Student: The target is the chromosome partitioning protein ParB from Bacillota.

Target sequence: MNLSDTKLKELQPSQFYISAKKLEDIERWINPSDFSNFEPIPVKQLDGKLVMTDGHTRAVAAIKAGLDHVPLVWDKDELDWDMYRACVNACQEQSVLSPEDLLMRIVSEEDYKEKWDKWCDAMQAEIIRNRK

Starting minibinder sequence: SAEELARRRRSLELYQQVKQRMGAALNMPVKRAMRAVVDGHDGDDEAIVANLDPEDAALMRRIIAAWRRYNRSGSEADLDELEALVREFVDRP

Predicted complex (target, then binder):
């Protein structure tokens, strides 16, 4: 797999809402012509898909700026695969199959906390509880 | 500005160093909480220290406070203080 040839649209998100506030913050400093300040988007293979493990907000910002490609990096962190698989499954169930699908999921800070943060907390708590 | 971009790059480099030092303590709730601190957003700061031993936890609380100060000020001095605390954390046995 050659990450330099991989387009943003080929990535599977693991998050299904975007905070408008966080997006506004990123849009103040994103430079489509200079990636030296762009934190590479970490990706990992999961069940035959190239999954984004972070960087959803800056991926959306890049799409809005008209970019097909941004720096990507293999995520070397030890991941909780049960939790990430749950996130990817939830994205797929809601037809969030590429970062472009997040363009219609930019929501207020209140909705982001209610619809993403609380979902994520509940999912994490359930998985941890079931491991005991 | 070029100065602001350089400071952001340095802050992100510090974040990578902290992640490496935390190792197995960096689970998904901790990553989400750390990202909020780095980006200057509200989050669950206590989740970050929950699985750290007391000495690492005490130093991490100072790091979190310094990061939040830097995010408010944007100043080079606050970033320099943050860098010193991160170096101390990374260098612990």
């Amino acid at each position: 797999m050659n990450l330099s040839d991989t387009k943003l649209k080929e990535l599977q998100p693991s998050q299904f809402y975007i905070s408008a506030k966080k997006l506004e913050d990123i849009e103040r400093w994103i430079n489509p012509s200079d990636f030296s300040n762009f934190e590479p988007i970490p990706v990992k293979q999961l069940d035959g898909k190239l999954v984004m493990t972070d960087g959803h907000t800056r991926a959306v910002a890049a799409i809005k700026a008209g970019l097909d490609h941004v720096p990507l990096v293999w995520d070397k962190d030890e991941l909780d695969w049960d939790m990430y698989r749950a996130c990817v499954n939830a994205c797929q169930e809601q037809s969030v199959l590429s970062p472009e699908d997040l363009l219609m999921r930019i929501v207020s800070e209140e909705d982001y906390k209610e619809k993403w943060d609380k979902w994520c907390d509940a999912m994490q708590a359930e998985i941890i509880r079931n491991r005991k | 500005s070029a100065e602001e971009l350089a400071r952001r790059r340095r802050s992100l480099e510090l974040y990578q160093q902290v992640k490496q030092r935390m190792g197995a303590a960096l689970n998904m709730p901790v990553k989400r909480a750390m990202r909020a601190v780095v980006d200057g957003h509200d989050g669950d700061d206590e989740a970050i220290v929950a699985n750290l031993d007391p000495e690492d936890a005490a130093l991490m609380r100072r790091i979190i406070a310094a990061w939040r100060r830097y995010n408010r000020s944007g100043s080079e001095a606050d970033l320099d203080e943050l860098e010193a605390l991160v170096r101390e954390f990374v260098d612990r046995p």

All structures and binding effects here are computed predictions, not measurements.

The first step is Q16→H/P29→A. The binder's Q16, in helix 1, grazes target E39, and its P29, in helix 2, rests against target Q124. Is the pair positive, negative, or null for affinity?

Tutor: Positive, the predictions say, and this becomes the working design. H16 still only grazes target E39, but the A29 backbone hydrogen-bonds to target Q124. Binder L26 and M28 also gain contacts with target D77 and Q124, respectively. Replacing proline frees a backbone NH, which may explain the gain, though this step cannot separate the substitutions.

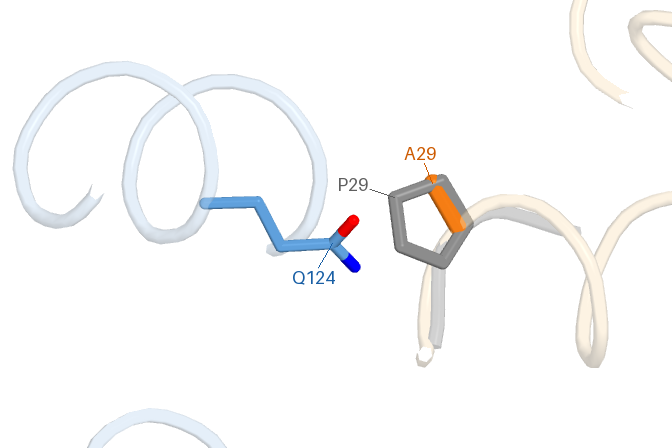
P29→A beside target Q124, with the old side chain gray, the new one orange and target residues blue. Dashes in these pictures mark polar contacts in a single prediction; the text counts only contacts that most of the models share.

Student: Binder R8, in helix 1, lies against target W29. Would R8→Y leave binding unaffected?

Tutor: No, predicted binding drops, so R8 stays. Tyrosine leaves W29 and just brushes target E39, while binder M28 loses target M123 and binder A29 loses its hydrogen bond. Arginine's flat, charged tip may suit the tryptophan ring in a way tyrosine does not.

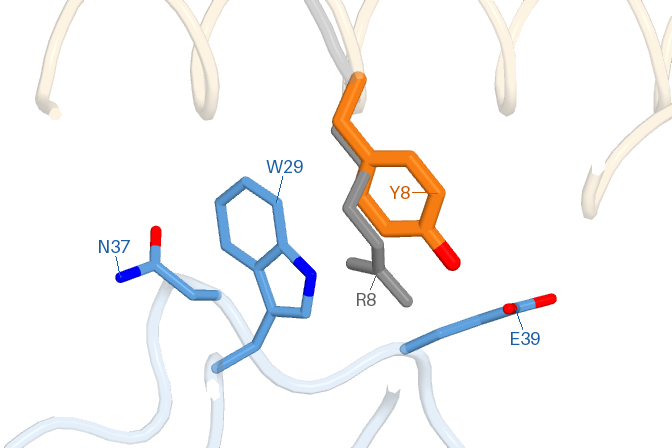
R8→Y with target W29, N37 and E39.

Student: R8→E reverses the charge beside target W29. Is binding increased, decreased, or unchanged?

Tutor: Decreased, as modelled, and the substitution is dropped. E8 finds no lasting partner, and binder M28 again loses target M123. A carboxylate is probably a poor match for an electron-rich aromatic face.

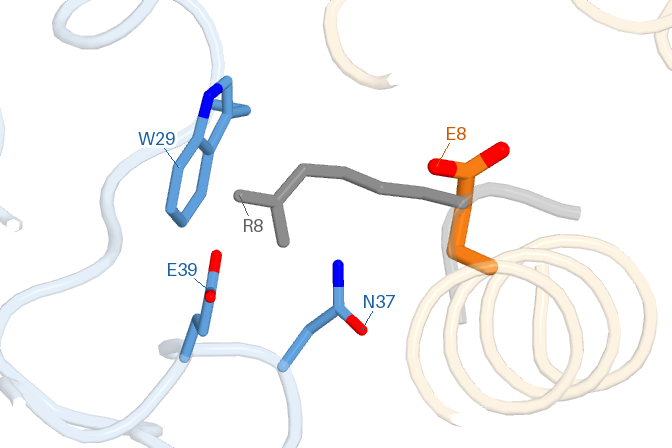
R8→E with target W29, N37 and E39.

Student: Binder L12, in helix 1, leans on target E39. Binder R32, in helix 2, forms salt bridges with target D117 and D121 and touches C120. Should L12→K/R32→H be avoided?

Tutor: Yes, expected binding falls sharply, and neither is kept. The binder can no longer be placed reliably, so there are no new contacts to read. A shorter, mostly neutral histidine would plausibly lose the salt bridges, but the lysine may share the blame.

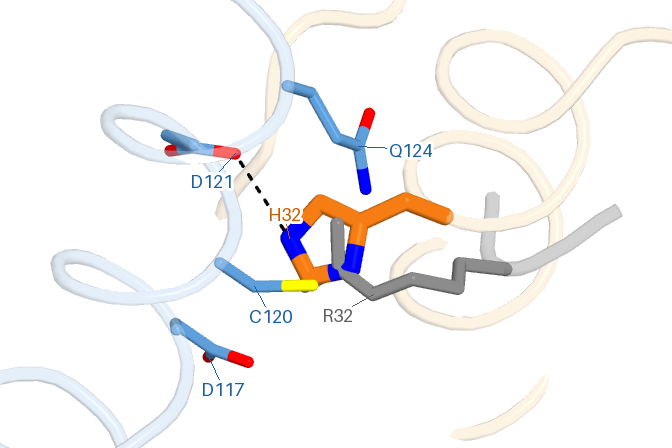
R32→H with target D117, C120, D121 and Q124.

Student: Binder R9, in helix 1, hydrogen-bonds to target N37, and the binder's loop residue D42 skims target K113. How would you rate R9→Q/D42→F for affinity?

Tutor: Most likely null, going by the predictions, so the working design stands. Q9 lightly touches target S36 and N37, and F42 makes no persistent contact. Neither original side chain seems essential.

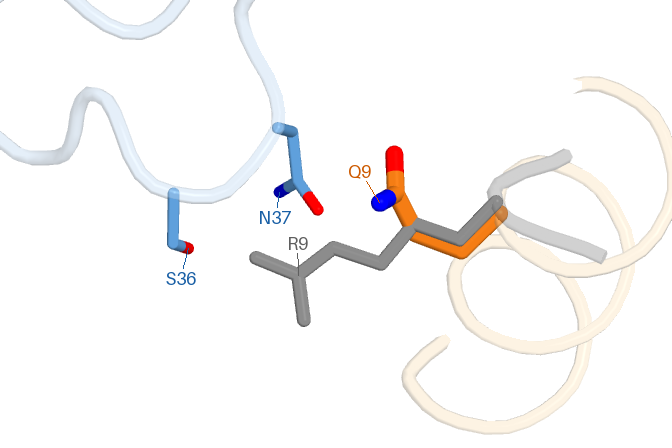
R9→Q with target S36 and N37.

Student: Is it true that L12→F, at the binder leucine lying against target E39, would leave binding unaffected?

Tutor: No, computed binding weakens, and L12 stays. Phenylalanine makes only glancing contact with E39. Its rigid ring probably fits along the glutamate less well than leucine does.

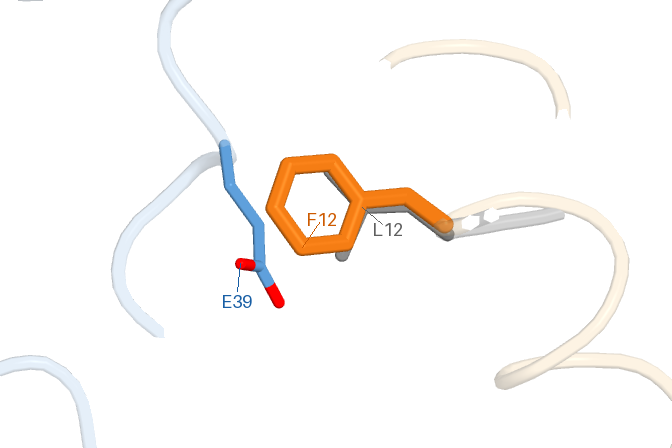
L12→F with target E39.

Student: Binder K31, in helix 2, forms salt bridges with target D75 and D77. How would you classify the effect of K31→V?

Tutor: Predicted binding decreases, so valine is set aside. It only brushes target L79 and Y84, and binder M28 loses target M123. This acidic loop of the target appears to need a long, positive partner.

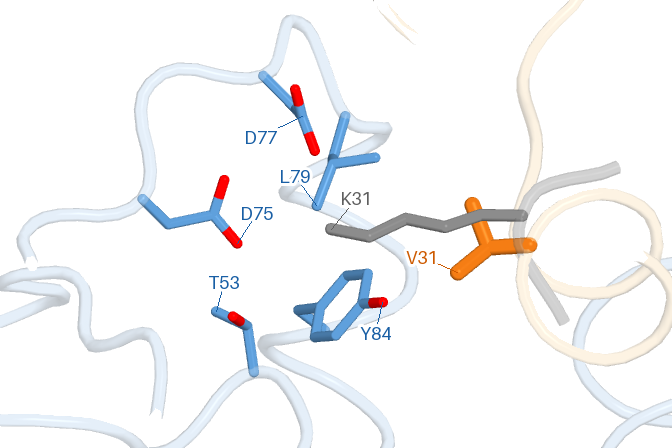
K31→V with target D75, D77, L79 and Y84.

Student: Binder M28, in helix 2, nestles among target M83, Y84, C87, M123 and Q124. Should M28→F be avoided?

Tutor: No, it boosts predicted binding and joins the working design. F28 keeps target M83, Y84, C87 and M123 and trades Q124 for C120. Binder K31 also gains a hydrogen bond to target Y84. The ring likely fills this sulfur-rich, hydrophobic pocket more fully.

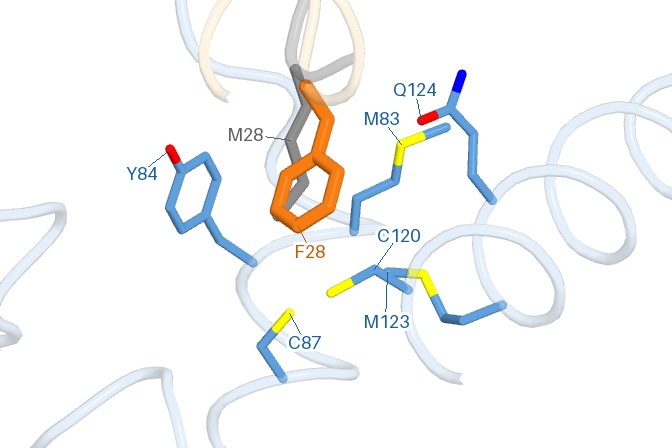
M28→F with target M83, Y84, C87, C120, M123 and Q124.

Student: Binder K31 now engages target D75, D77 and Y84. Is K31→E positive, negative, or null for affinity?

Tutor: Strongly negative in the predictions, and it is discarded. The salt bridges and hydrogen bond vanish, and E31 sits near target D77, which probably repels it. Binder K19 also stops resting against D77.

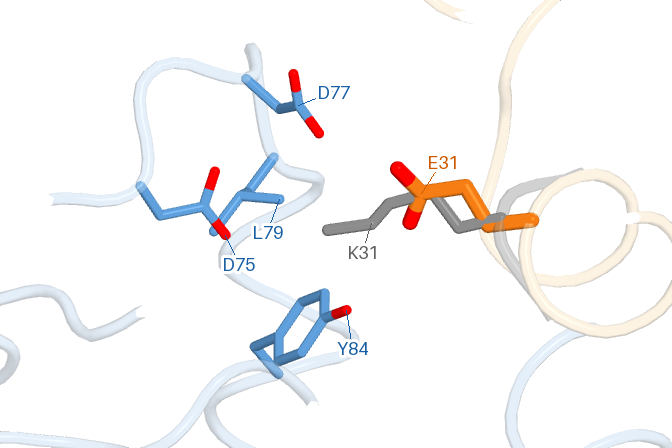
K31→E with target D75, D77, L79 and Y84.

Student: The binder's loop residue G23 skims target E78. Binder R35, in helix 2, forms salt bridges with target E39 and D54, close to the like-charged R58. Would G23→S/R35→E leave binding unaffected?

Tutor: No, modelled binding drops steeply, and both are left out. S23 has no stable contact, E35 sits near target D54, and binder K31 loses its bridge to target D75. New contacts elsewhere, including a hydrogen bond from binder H16 to target E39, do not compensate. Turning attraction into repulsion at 35 is the likely cause, although losing glycine's flexibility could contribute.

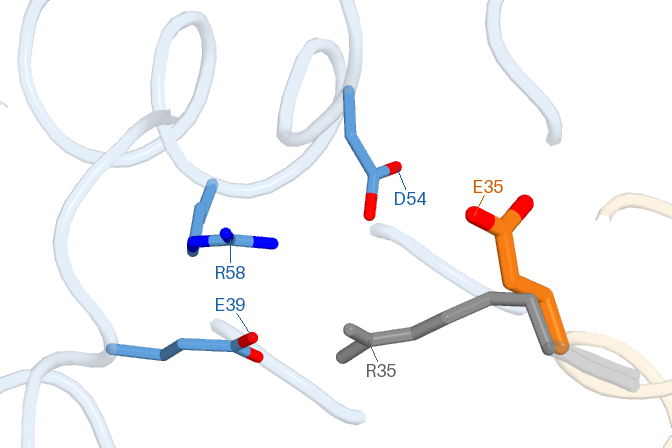
R35→E with target E39, D54 and R58.

Student: K31→R replaces the binder lysine that holds target D75, D77 and Y84. Is binding increased, decreased, or unchanged?

Tutor: Increased, as computed, and R31 enters the working design. It keeps both salt bridges and the hydrogen bond, and now lies against target L79, as does binder L26. Arginine's broader tip seems to add packing while preserving the charge.

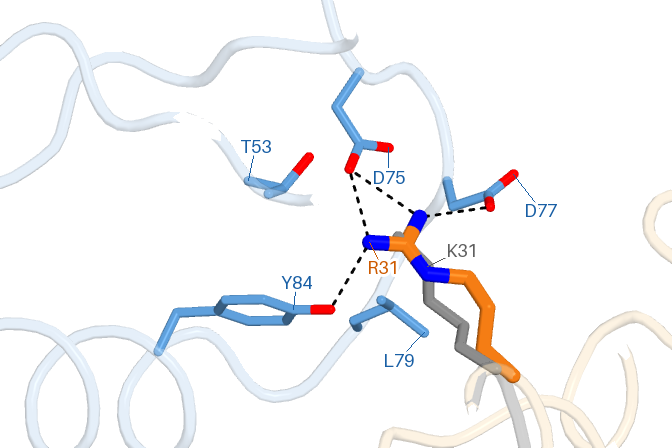
K31→R with target D75, D77, L79 and Y84.

Student: Binder L5, in helix 1, contacts target W29 and N37, and the binder's loop residue N27 grazes target L79. Should L5→V/N27→L be avoided?

Tutor: Yes, predicted binding drops, so neither carries forward. V5 reaches N37 but not W29, L27 finds no regular partner, and binder L26 loses target L79. Valine may be too short, or the binder's loop may be disturbed; the pair leaves that open.

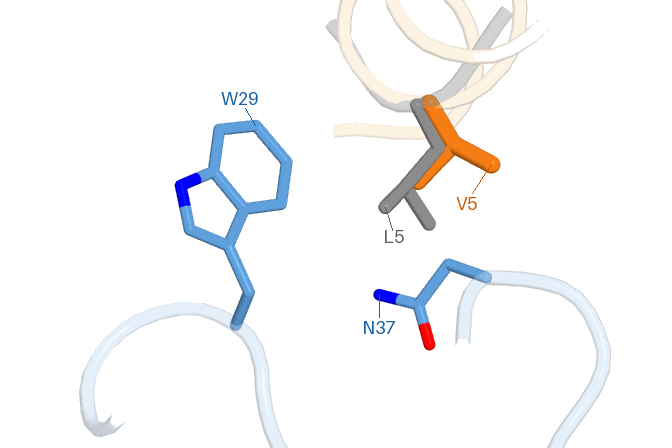
L5→V with target W29 and N37.

Student: Binder R31 contacts target D75, D77, L79 and Y84. How would you rate R31→N?

Tutor: Very negative for expected affinity, so R31 remains. Asparagine has only faint contact with L79 and Y84, and binder K19 and L26 lose their packing against the target's acidic loop. Short and neutral, it presumably cannot hold that loop close.

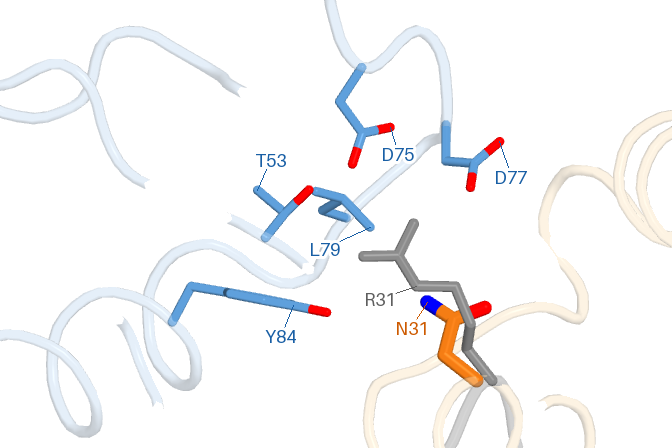
R31→N with target D75, D77, L79 and Y84.

Student: The backbone of binder A29 hydrogen-bonds to target Q124. Is it true that A29→P, restoring the starting residue, would leave binding unaffected?

Tutor: No, predicted binding falls a long way, and A29 stays. No trustworthy bound arrangement emerges. Proline lacks a backbone NH and may also distort the helix beside binder F28. This single substitution shows that alanine matters in the present design.

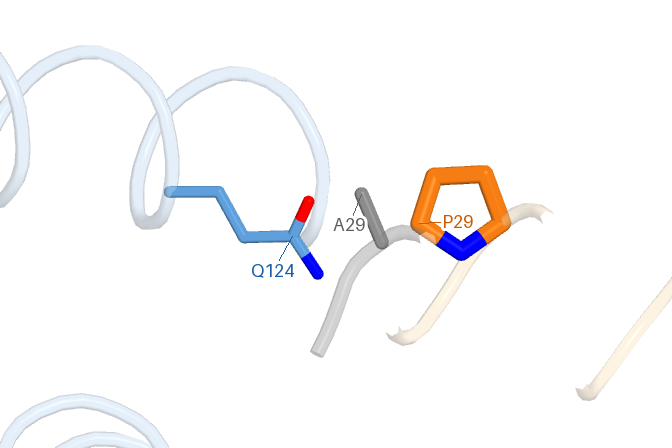
A29→P with target Q124.

Student: Binder R8 still rests on target W29. How would you classify R8→S?

Tutor: Modelled binding decreases, and serine is not kept. It makes no lasting contact, probably being too short to reach the ring. Binder R31 gains hydrogen bonds to target T53, but binder L26 loses target L79, and binder H41 loses its hydrogen bond to target D25.

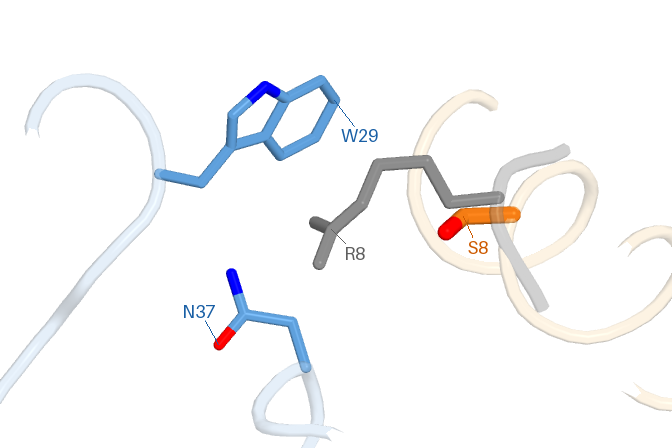
R8→S with target W29 and N37.

Student: Should R8→M, a long, uncharged replacement beside target W29, be avoided?

Tutor: Yes, computed binding drops, leaving the working design as it is. M8 does not settle on the target, and binder L5 loses W29 as well. Length without arginine's charged tip appears insufficient.

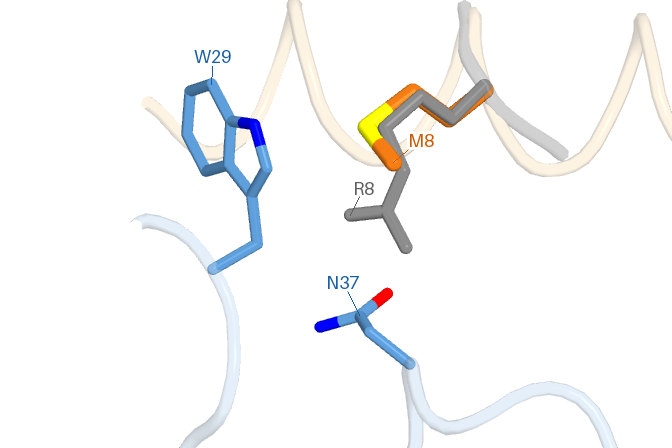
R8→M with target W29 and N37.

Student: Is R8→L, at that same contact with target W29, positive, negative, or null?

Tutor: Strongly negative for predicted affinity, so it is rejected. L8 holds no contact, and binder L26 loses target L79. Hydrophobicity evidently cannot replace what may be a cation–π interaction.

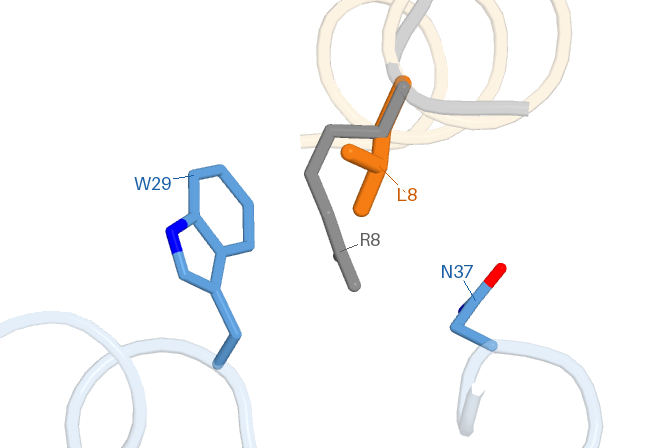
R8→L with target W29 and N37.

Student: Would R8→V, putting a small, branched residue in place of target W29's partner, leave binding unaffected?

Tutor: No, expected binding drops sharply, and R8 is retained. Valine also fails to engage the target, and binder L26 again loses target L79. Its poor helix propensity might add to the cost, but the contacts do not explain why valine and leucine fare worse than serine.

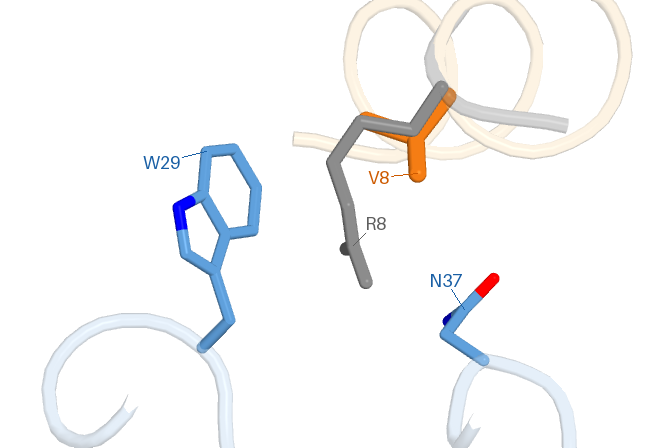
R8→V with target W29 and N37.

Student: Which design is best overall?

Tutor: The one carrying Q16→H/M28→F/P29→A/K31→R. It is predicted to bind far better than the start, with a confidently modelled interface.

Final sequence: SAEELARRRRSLELYHQVKQRMGAALNFAVRRAMRAVVDGHDGDDEAIVANLDPEDAALMRRIIAAWRRYNRSGSEADLDELEALVREFVDRP

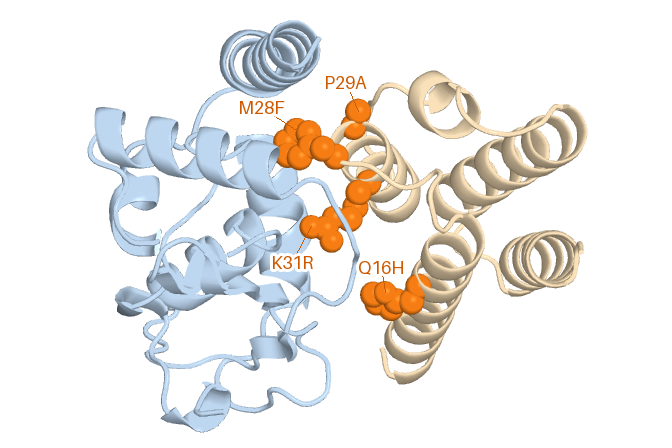
The whole final complex, with the target pale blue, the binder pale orange and side chains that differ from the start as orange spheres.

Student: What does this target want from a binder?

Tutor: The predictions favor an interface built around the binder's helix 2. Position 28 does best with phenylalanine, in the pocket lined by target M83, Y84, C87, C120 and M123. Position 29 favors alanine, whose backbone can bond to target Q124. Position 31 needs a long, positive side chain for target D75 and D77, with arginine ahead of lysine. Binder R32 and R35 also meet target acids and look worth keeping, though each is changed only as part of a pair.

On helix 1, the predictions favor R8 against target W29 over every replacement tried, leucine at 12, and possibly leucine at 5. H16 has no demonstrated benefit of its own. They disfavor proline at 29, short or neutral residues at 31, phenylalanine at 12, and negative charge at 8, 31 and probably 35.